# Tuning a minibinder against an acyl carrier protein

The binder covers a mostly helical patch on an acyl carrier protein from Nocardiopsaceae. The patch offers a leucine and a methionine for hydrophobic packing, a glycine that leaves room for close approach, and several charged side chains, most of them acidic.

Target sequence: MAEPLKMEEMVEIISTCAGVDTDPVTAATHTFEELGVDSLAVMGMVTEIEHRTGRRLAEGADSSPGPTDLLDLVNGTITKEA

The starting design is an 89-residue minibinder: SPAREELLRLAGRAPRAWEAIARSPEALKVFARVFERRQGGGASTLEEQRRLLRAERRRINRALEGDPEEARRLLREFLEIAEEVARMQ

All structures and binding effects here are computed rather than measured, so they may be mistaken.

In the starting model, binder helix 1 lies across target L40, M43 and G44, while helix 3 meets target D38, S39 and L40. Each mutant is made from, and compared with, the parent sequence, meaning the best design so far. Substitutions always refer to the binder.

## Where the two helices meet the target

The first mutant, P15W+L64Y, is predicted to bind more weakly. In the parent sequence, P15 rests against target C17, L40 and G44, and L64 against target S39, L40 and M43. The mutant cannot be placed reliably on the target, so its contacts are unknown. Large aromatic rings may crowd these sites, though either substitution could be responsible.

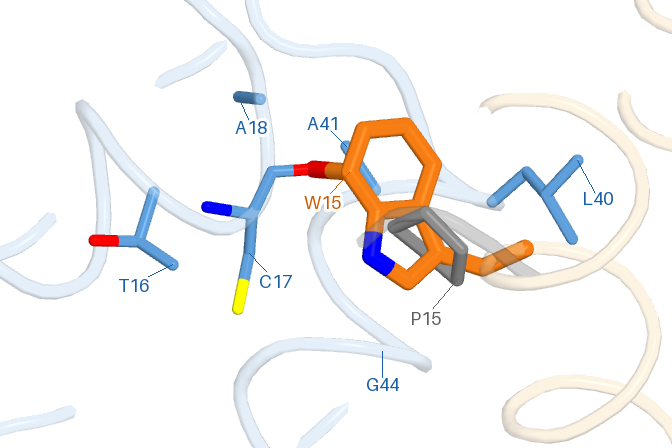
P15W near target C17, L40 and G44, with the old side chain in gray, the new one in orange and target residues in blue. Throughout, dashed lines are the polar contacts of just the one model drawn; a bond that most other predictions lack is treated as absent in the text.

With R57F+I60M, predicted affinity decreases sharply. Binder R57 forms a salt bridge with target D38, and I60 sits against target L40. The mutant has no dependable docked model. Phenylalanine cannot pair with a carboxylate, so the lost bridge is a plausible cause, but I60M may contribute.

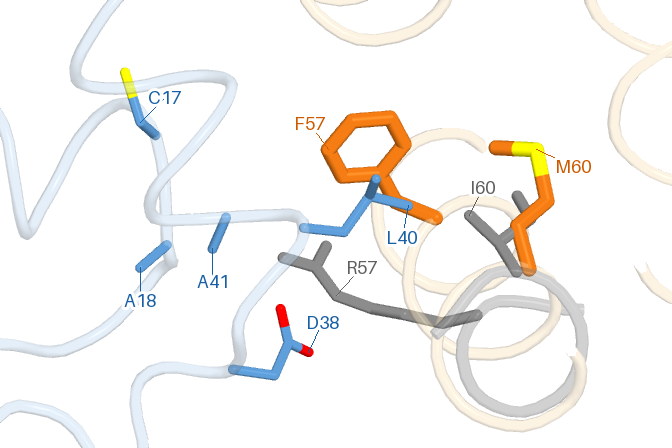
R57F+I60M beside target C17, D38 and L40.

L8T leaves predicted affinity about the same. Leucine lies against target M43 and has a backbone hydrogen bond with target T47, whereas the shorter threonine only grazes target M43, T47 and D62. The thinner contact seems tolerable here, but it brings no advantage and L8 stays.

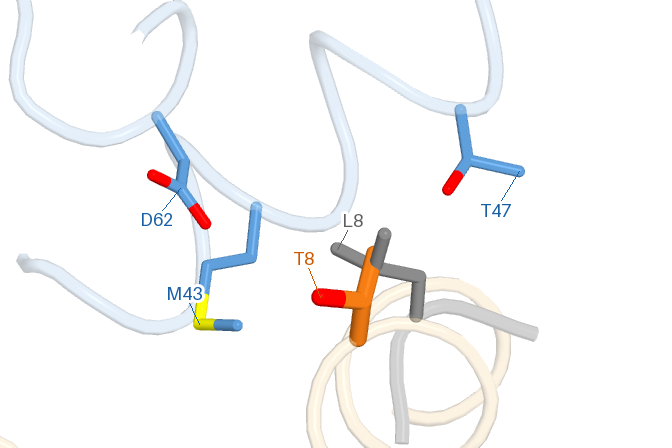
L8T among target M43, T47 and D62.

## Helix 1 and the charged rim

E5R+G12H is predicted to bind more tightly and becomes the parent sequence. Position 5 trades a salt bridge with target R56 for one with target E50, although the new arginine lies near the like charge of R56. Glycine 12 made little contact, while histidine lies against target G44, T47 and E48 and hydrogen-bonds to E48. Binder L75 also gains contact with target L40. Both new side chains appear suited to this acidic stretch, and neither can take sole credit.

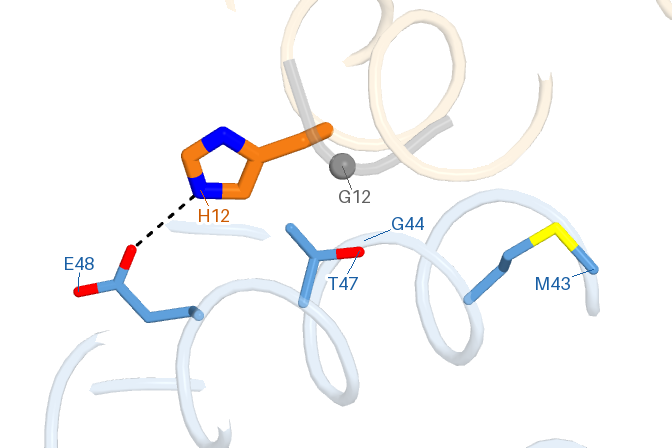
G12H facing target G44, T47 and E48.

H12T+R57N is predicted to bind much more weakly. It removes the histidine that reaches target E48 and the arginine that pairs with target D38 and leans on L40. No trustworthy arrangement of the complex emerges. Both replacements are shorter, and neutral asparagine cannot form the salt bridge, so both helices may lose a hold.

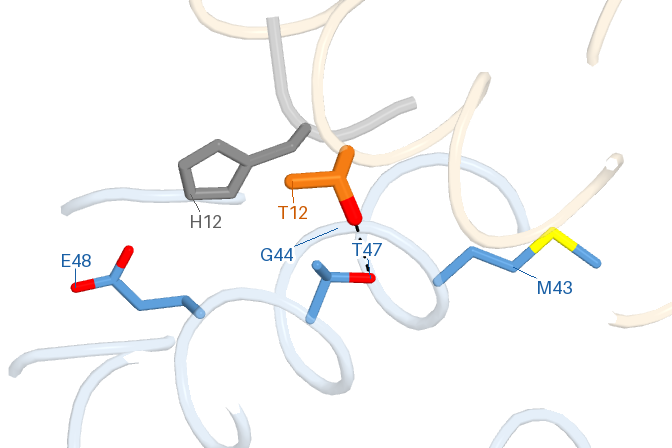
H12T with target M43, G44, T47 and E48.

Predicted affinity also decreases steeply for R4E+I60L. Binder R4 forms a salt bridge with target D62; glutamate loses it and sits near the negative charge of target E59. Leucine 60 keeps the contact that isoleucine had with target L40, although binder L75 loses its own. The charge reversal is the likelier cause, since it exchanges attraction for repulsion.

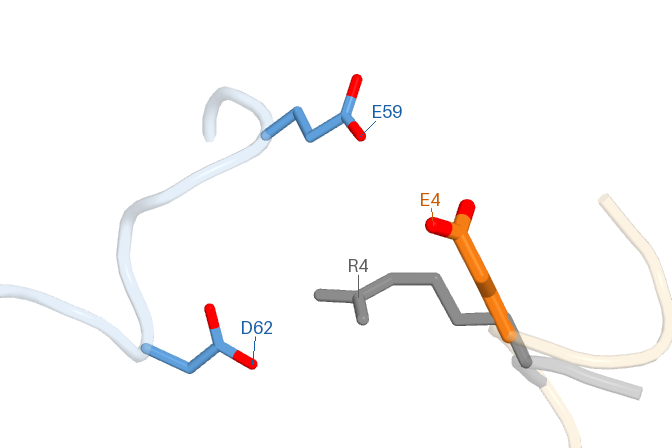
R4E near target E59 and D62.

The mutant L8N+A11G is predicted to bind more weakly. Both original residues press against target M43, but N8 only brushes it and G11 just reaches target L40. Binder H12 also loses its hold on target E48, while binder A14 gains contact with L40. Removing two nonpolar contacts at once probably leaves the methionine poorly covered.

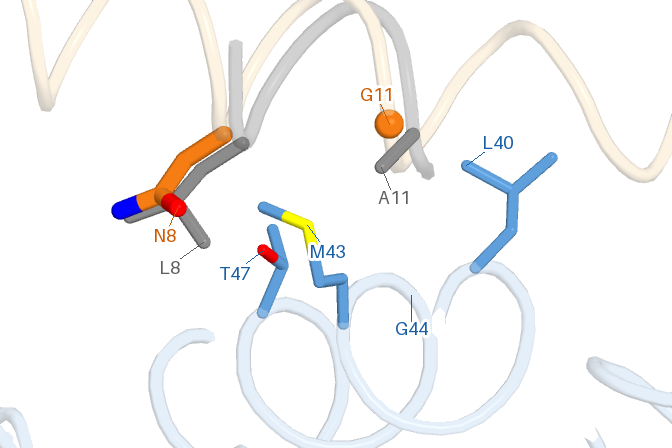
L8N+A11G around target L40, M43 and T47.

For R5E+H12N, predicted affinity decreases. Position 5 gives up its bridge to target E50 and finds no lasting partner. Asparagine 12 hydrogen-bonds to the backbone of target G44 but lacks the broader packing of histidine and its bond to target E48. The new hydrogen bond apparently does not repay the combined losses.

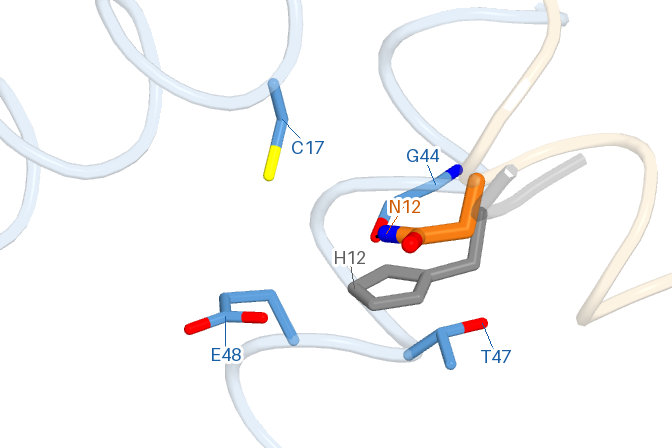
H12N beside target G44, T47 and E48.

## Around target L40 and G44

W18F is predicted to bind more tightly and is carried forward. Tryptophan hardly reaches target L40, whereas phenylalanine settles against it. Binder A14 also gains contact with L40, and binder R5 with target R56. As the only substitution, W18F earns the credit, perhaps because the smaller ring lets helix 1 seat better. A larger hydrophobic side chain does not always make more contact.

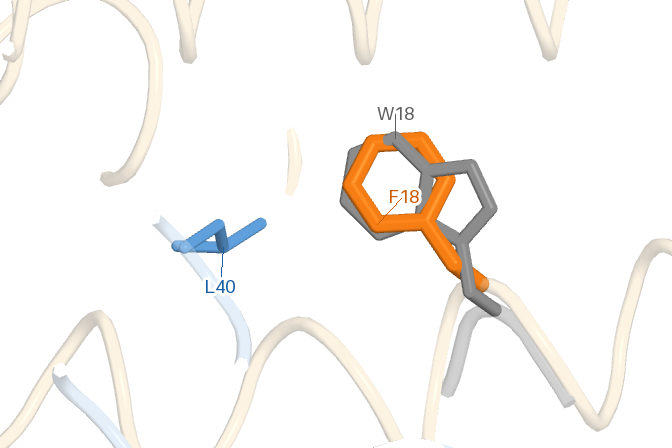
W18F next to target L40.

With H12K, predicted affinity decreases. Lysine might look like a natural partner for target E48, yet it contacts only target T47, losing the histidine's contacts with G44 and E48. The bridge from binder R5 to target E50 disappears too. A complementary charge seems to offer little when the side chain does not meet its partner.

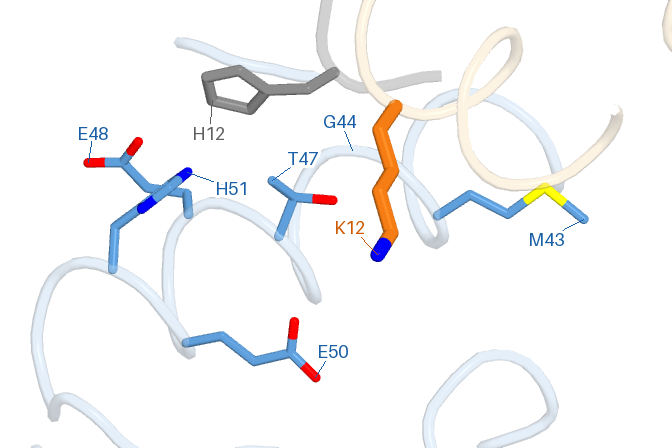
H12K among target G44, T47, E48 and E50.

F18W+E19L is predicted to bind about as tightly as the parent sequence and is not kept. Tryptophan loses the contact with target L40, while leucine lies against target A18 and G19, which glutamate only skimmed. Binder R5 loses its bridge to target E50 and its packing against R56, and binder H12 leaves target G44. Since phenylalanine was favored when tested alone, E19L may be offsetting the return to tryptophan.

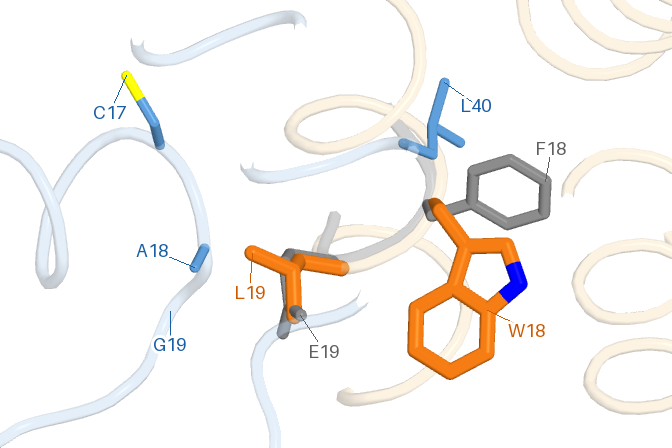
F18W+E19L near target A18, G19 and L40.

A11S+R57E brings a large decrease in predicted affinity. Binder A11 contacts target M43, and R57 engages target D38 and L40; the mutant's position on the target is uncertain. Serine brings a hydroxyl to a nonpolar contact, and glutamate would face the like charge of D38. Every mutant replacing R57 has fared very poorly, which suggests that it matters, although each carries a second substitution.

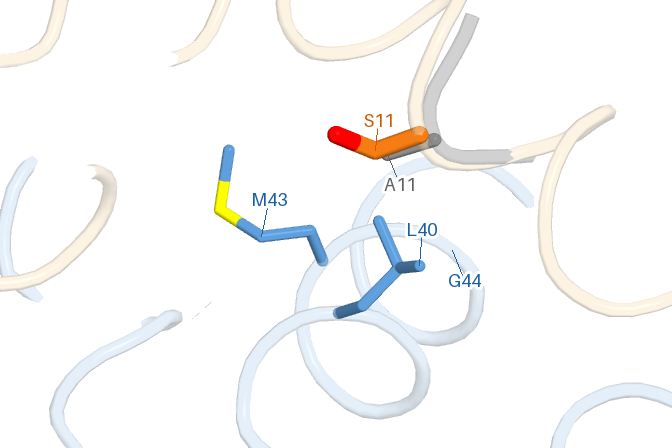
A11S with target L40, M43 and G44.

Predicted affinity increases with H12G+P15A, which becomes the parent sequence. Glycine gives up the histidine's packing and its hydrogen bond to target E48. Alanine only lightly touches target T16, C17, L40 and G44, where proline rested on L40. Binder A14 and I60 also lose their packing against L40, and binder L8 its backbone hydrogen bond with target T47.

These contacts do not explain the gain. Replacing a proline may relax the helix, and small side chains may suit the approach to target G44, but neither idea is tested separately. Position 12 is now back to its starting glycine, with R5 and F18 retained.

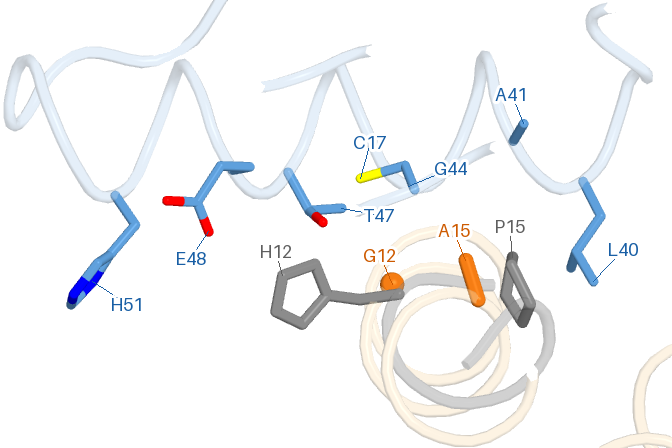
H12G+P15A opposite target C17, L40, G44, T47 and E48.

## Along the length of helix 1

R5E+R16E is predicted to bind more weakly. In the parent sequence, R5 pairs with target E50 and R16 now pairs with target E48. Glutamate 5 finds a bridge to target R56 instead, but glutamate 16 makes no stable contact. Taken together, the arginines seem better matched to this largely acidic rim.

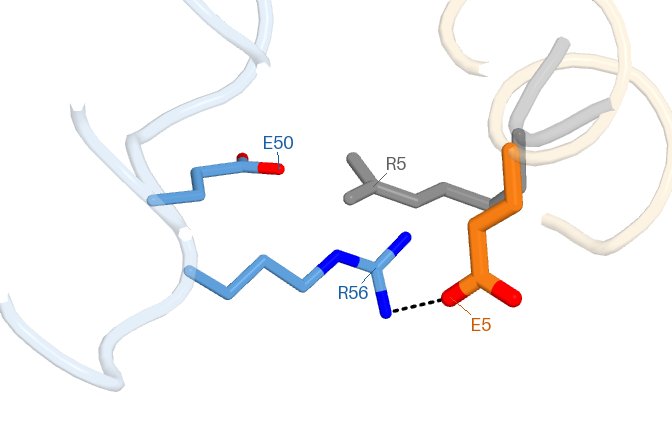
R5E with target E50 and R56.

With L8M+E19F, predicted affinity decreases. Methionine extends beyond the leucine's contact with target M43 to reach V46, T47 and D62. Binder E19, however, now lies against target C17, A18 and G19 and hydrogen-bonds to the G19 backbone, and phenylalanine exchanges all this for contact with target T16. That loss may outweigh the added packing, or methionine may itself fit poorly.

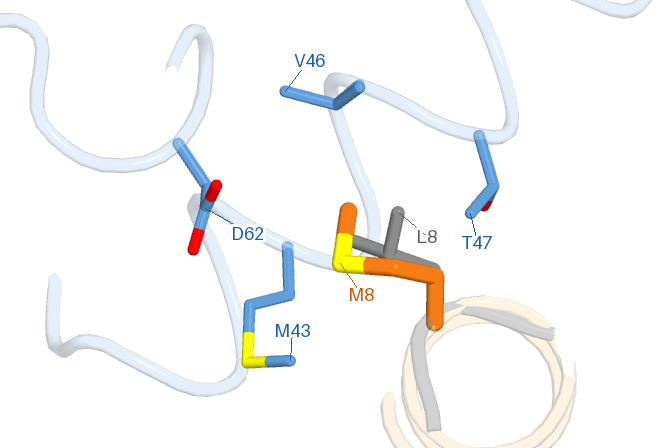
L8M among target M43, V46, T47 and D62.

R9D+A11V is predicted to bind far more weakly. Arginine 9 only grazes target T47, and aspartate has no persistent contact. Valine 11 touches target L40 as well as M43, while binder L64 loses target S39. Such modest changes do not readily explain so large an effect. Branched valine may wedge the surfaces apart, or the added negative charge may be unwelcome near an acidic target.

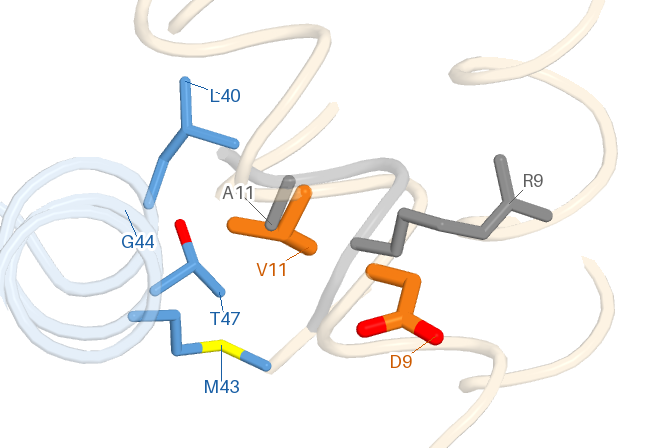
R9D+A11V beside target L40, M43 and T47.

## Helix 3 and target D38

I60T+N61H is predicted to bind more weakly. Position 60 loses only a faint contact with target L40. Binder N61, by contrast, hydrogen-bonds to target D38 and the backbone of S39 and L40. Histidine still lies against D38 but replaces that network with a bond to S39. Binder L64 loses target S39, while binder R16 gains target C17. The compact amide of asparagine probably fits the start of this target helix better, though I60T may share the blame.

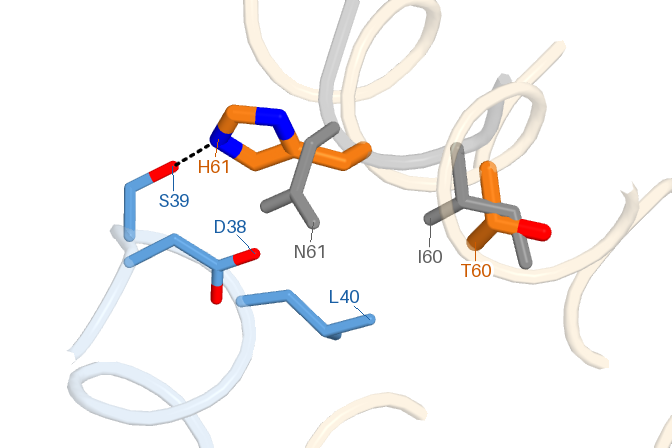
I60T+N61H at target D38, S39 and L40.

## The interface as a whole

The best design carries E5R+P15A+W18F relative to the start. It is predicted to bind much more tightly than the starting design, and its interface is modelled with confidence.

Final sequence: SPARRELLRLAGRAARAFEAIARSPEALKVFARVFERRQGGGASTLEEQRRLLRAERRRINRALEGDPEEARRLLREFLEIAEEVARMQ

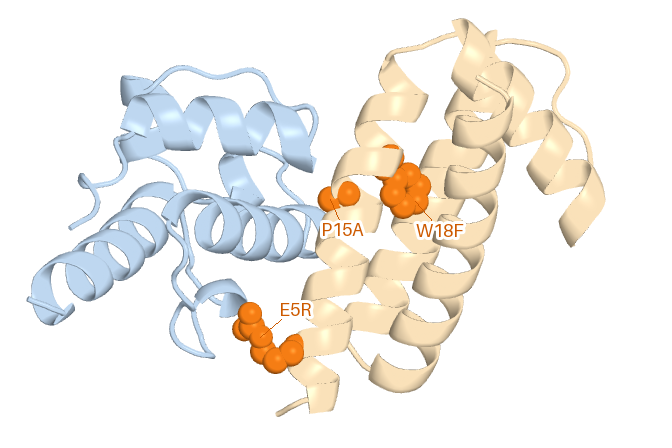
The final complex, with the target in pale blue, the binder in pale orange and side chains that differ from the start as orange spheres.

The predictions favor a close nonpolar cover over target L40 and M43, supplied by binder L7, L8, A11, F18 and L64. Phenylalanine over tryptophan at position 18 is the one gain traced to a single substitution. Position 8 tolerates threonine, and the small pair G12 and A15 is preferred to histidine and proline.

Around this core, the predictions favor arginines facing the target's acids: binder R4 with D62, R5 with E50, R16 with E48 and R57 with D38. They also favor keeping polar side chains that reach the target backbone, with binder N61 at target S39 and L40 and binder E19 at target G19.

The changes to avoid, inferred from paired substitutions, are replacing R57, turning the interface arginines into acids, moving away from alanine at position 11, and putting large aromatic rings at positions 15 and 64. In these models, fit and matched charge appear to count for more than added contact.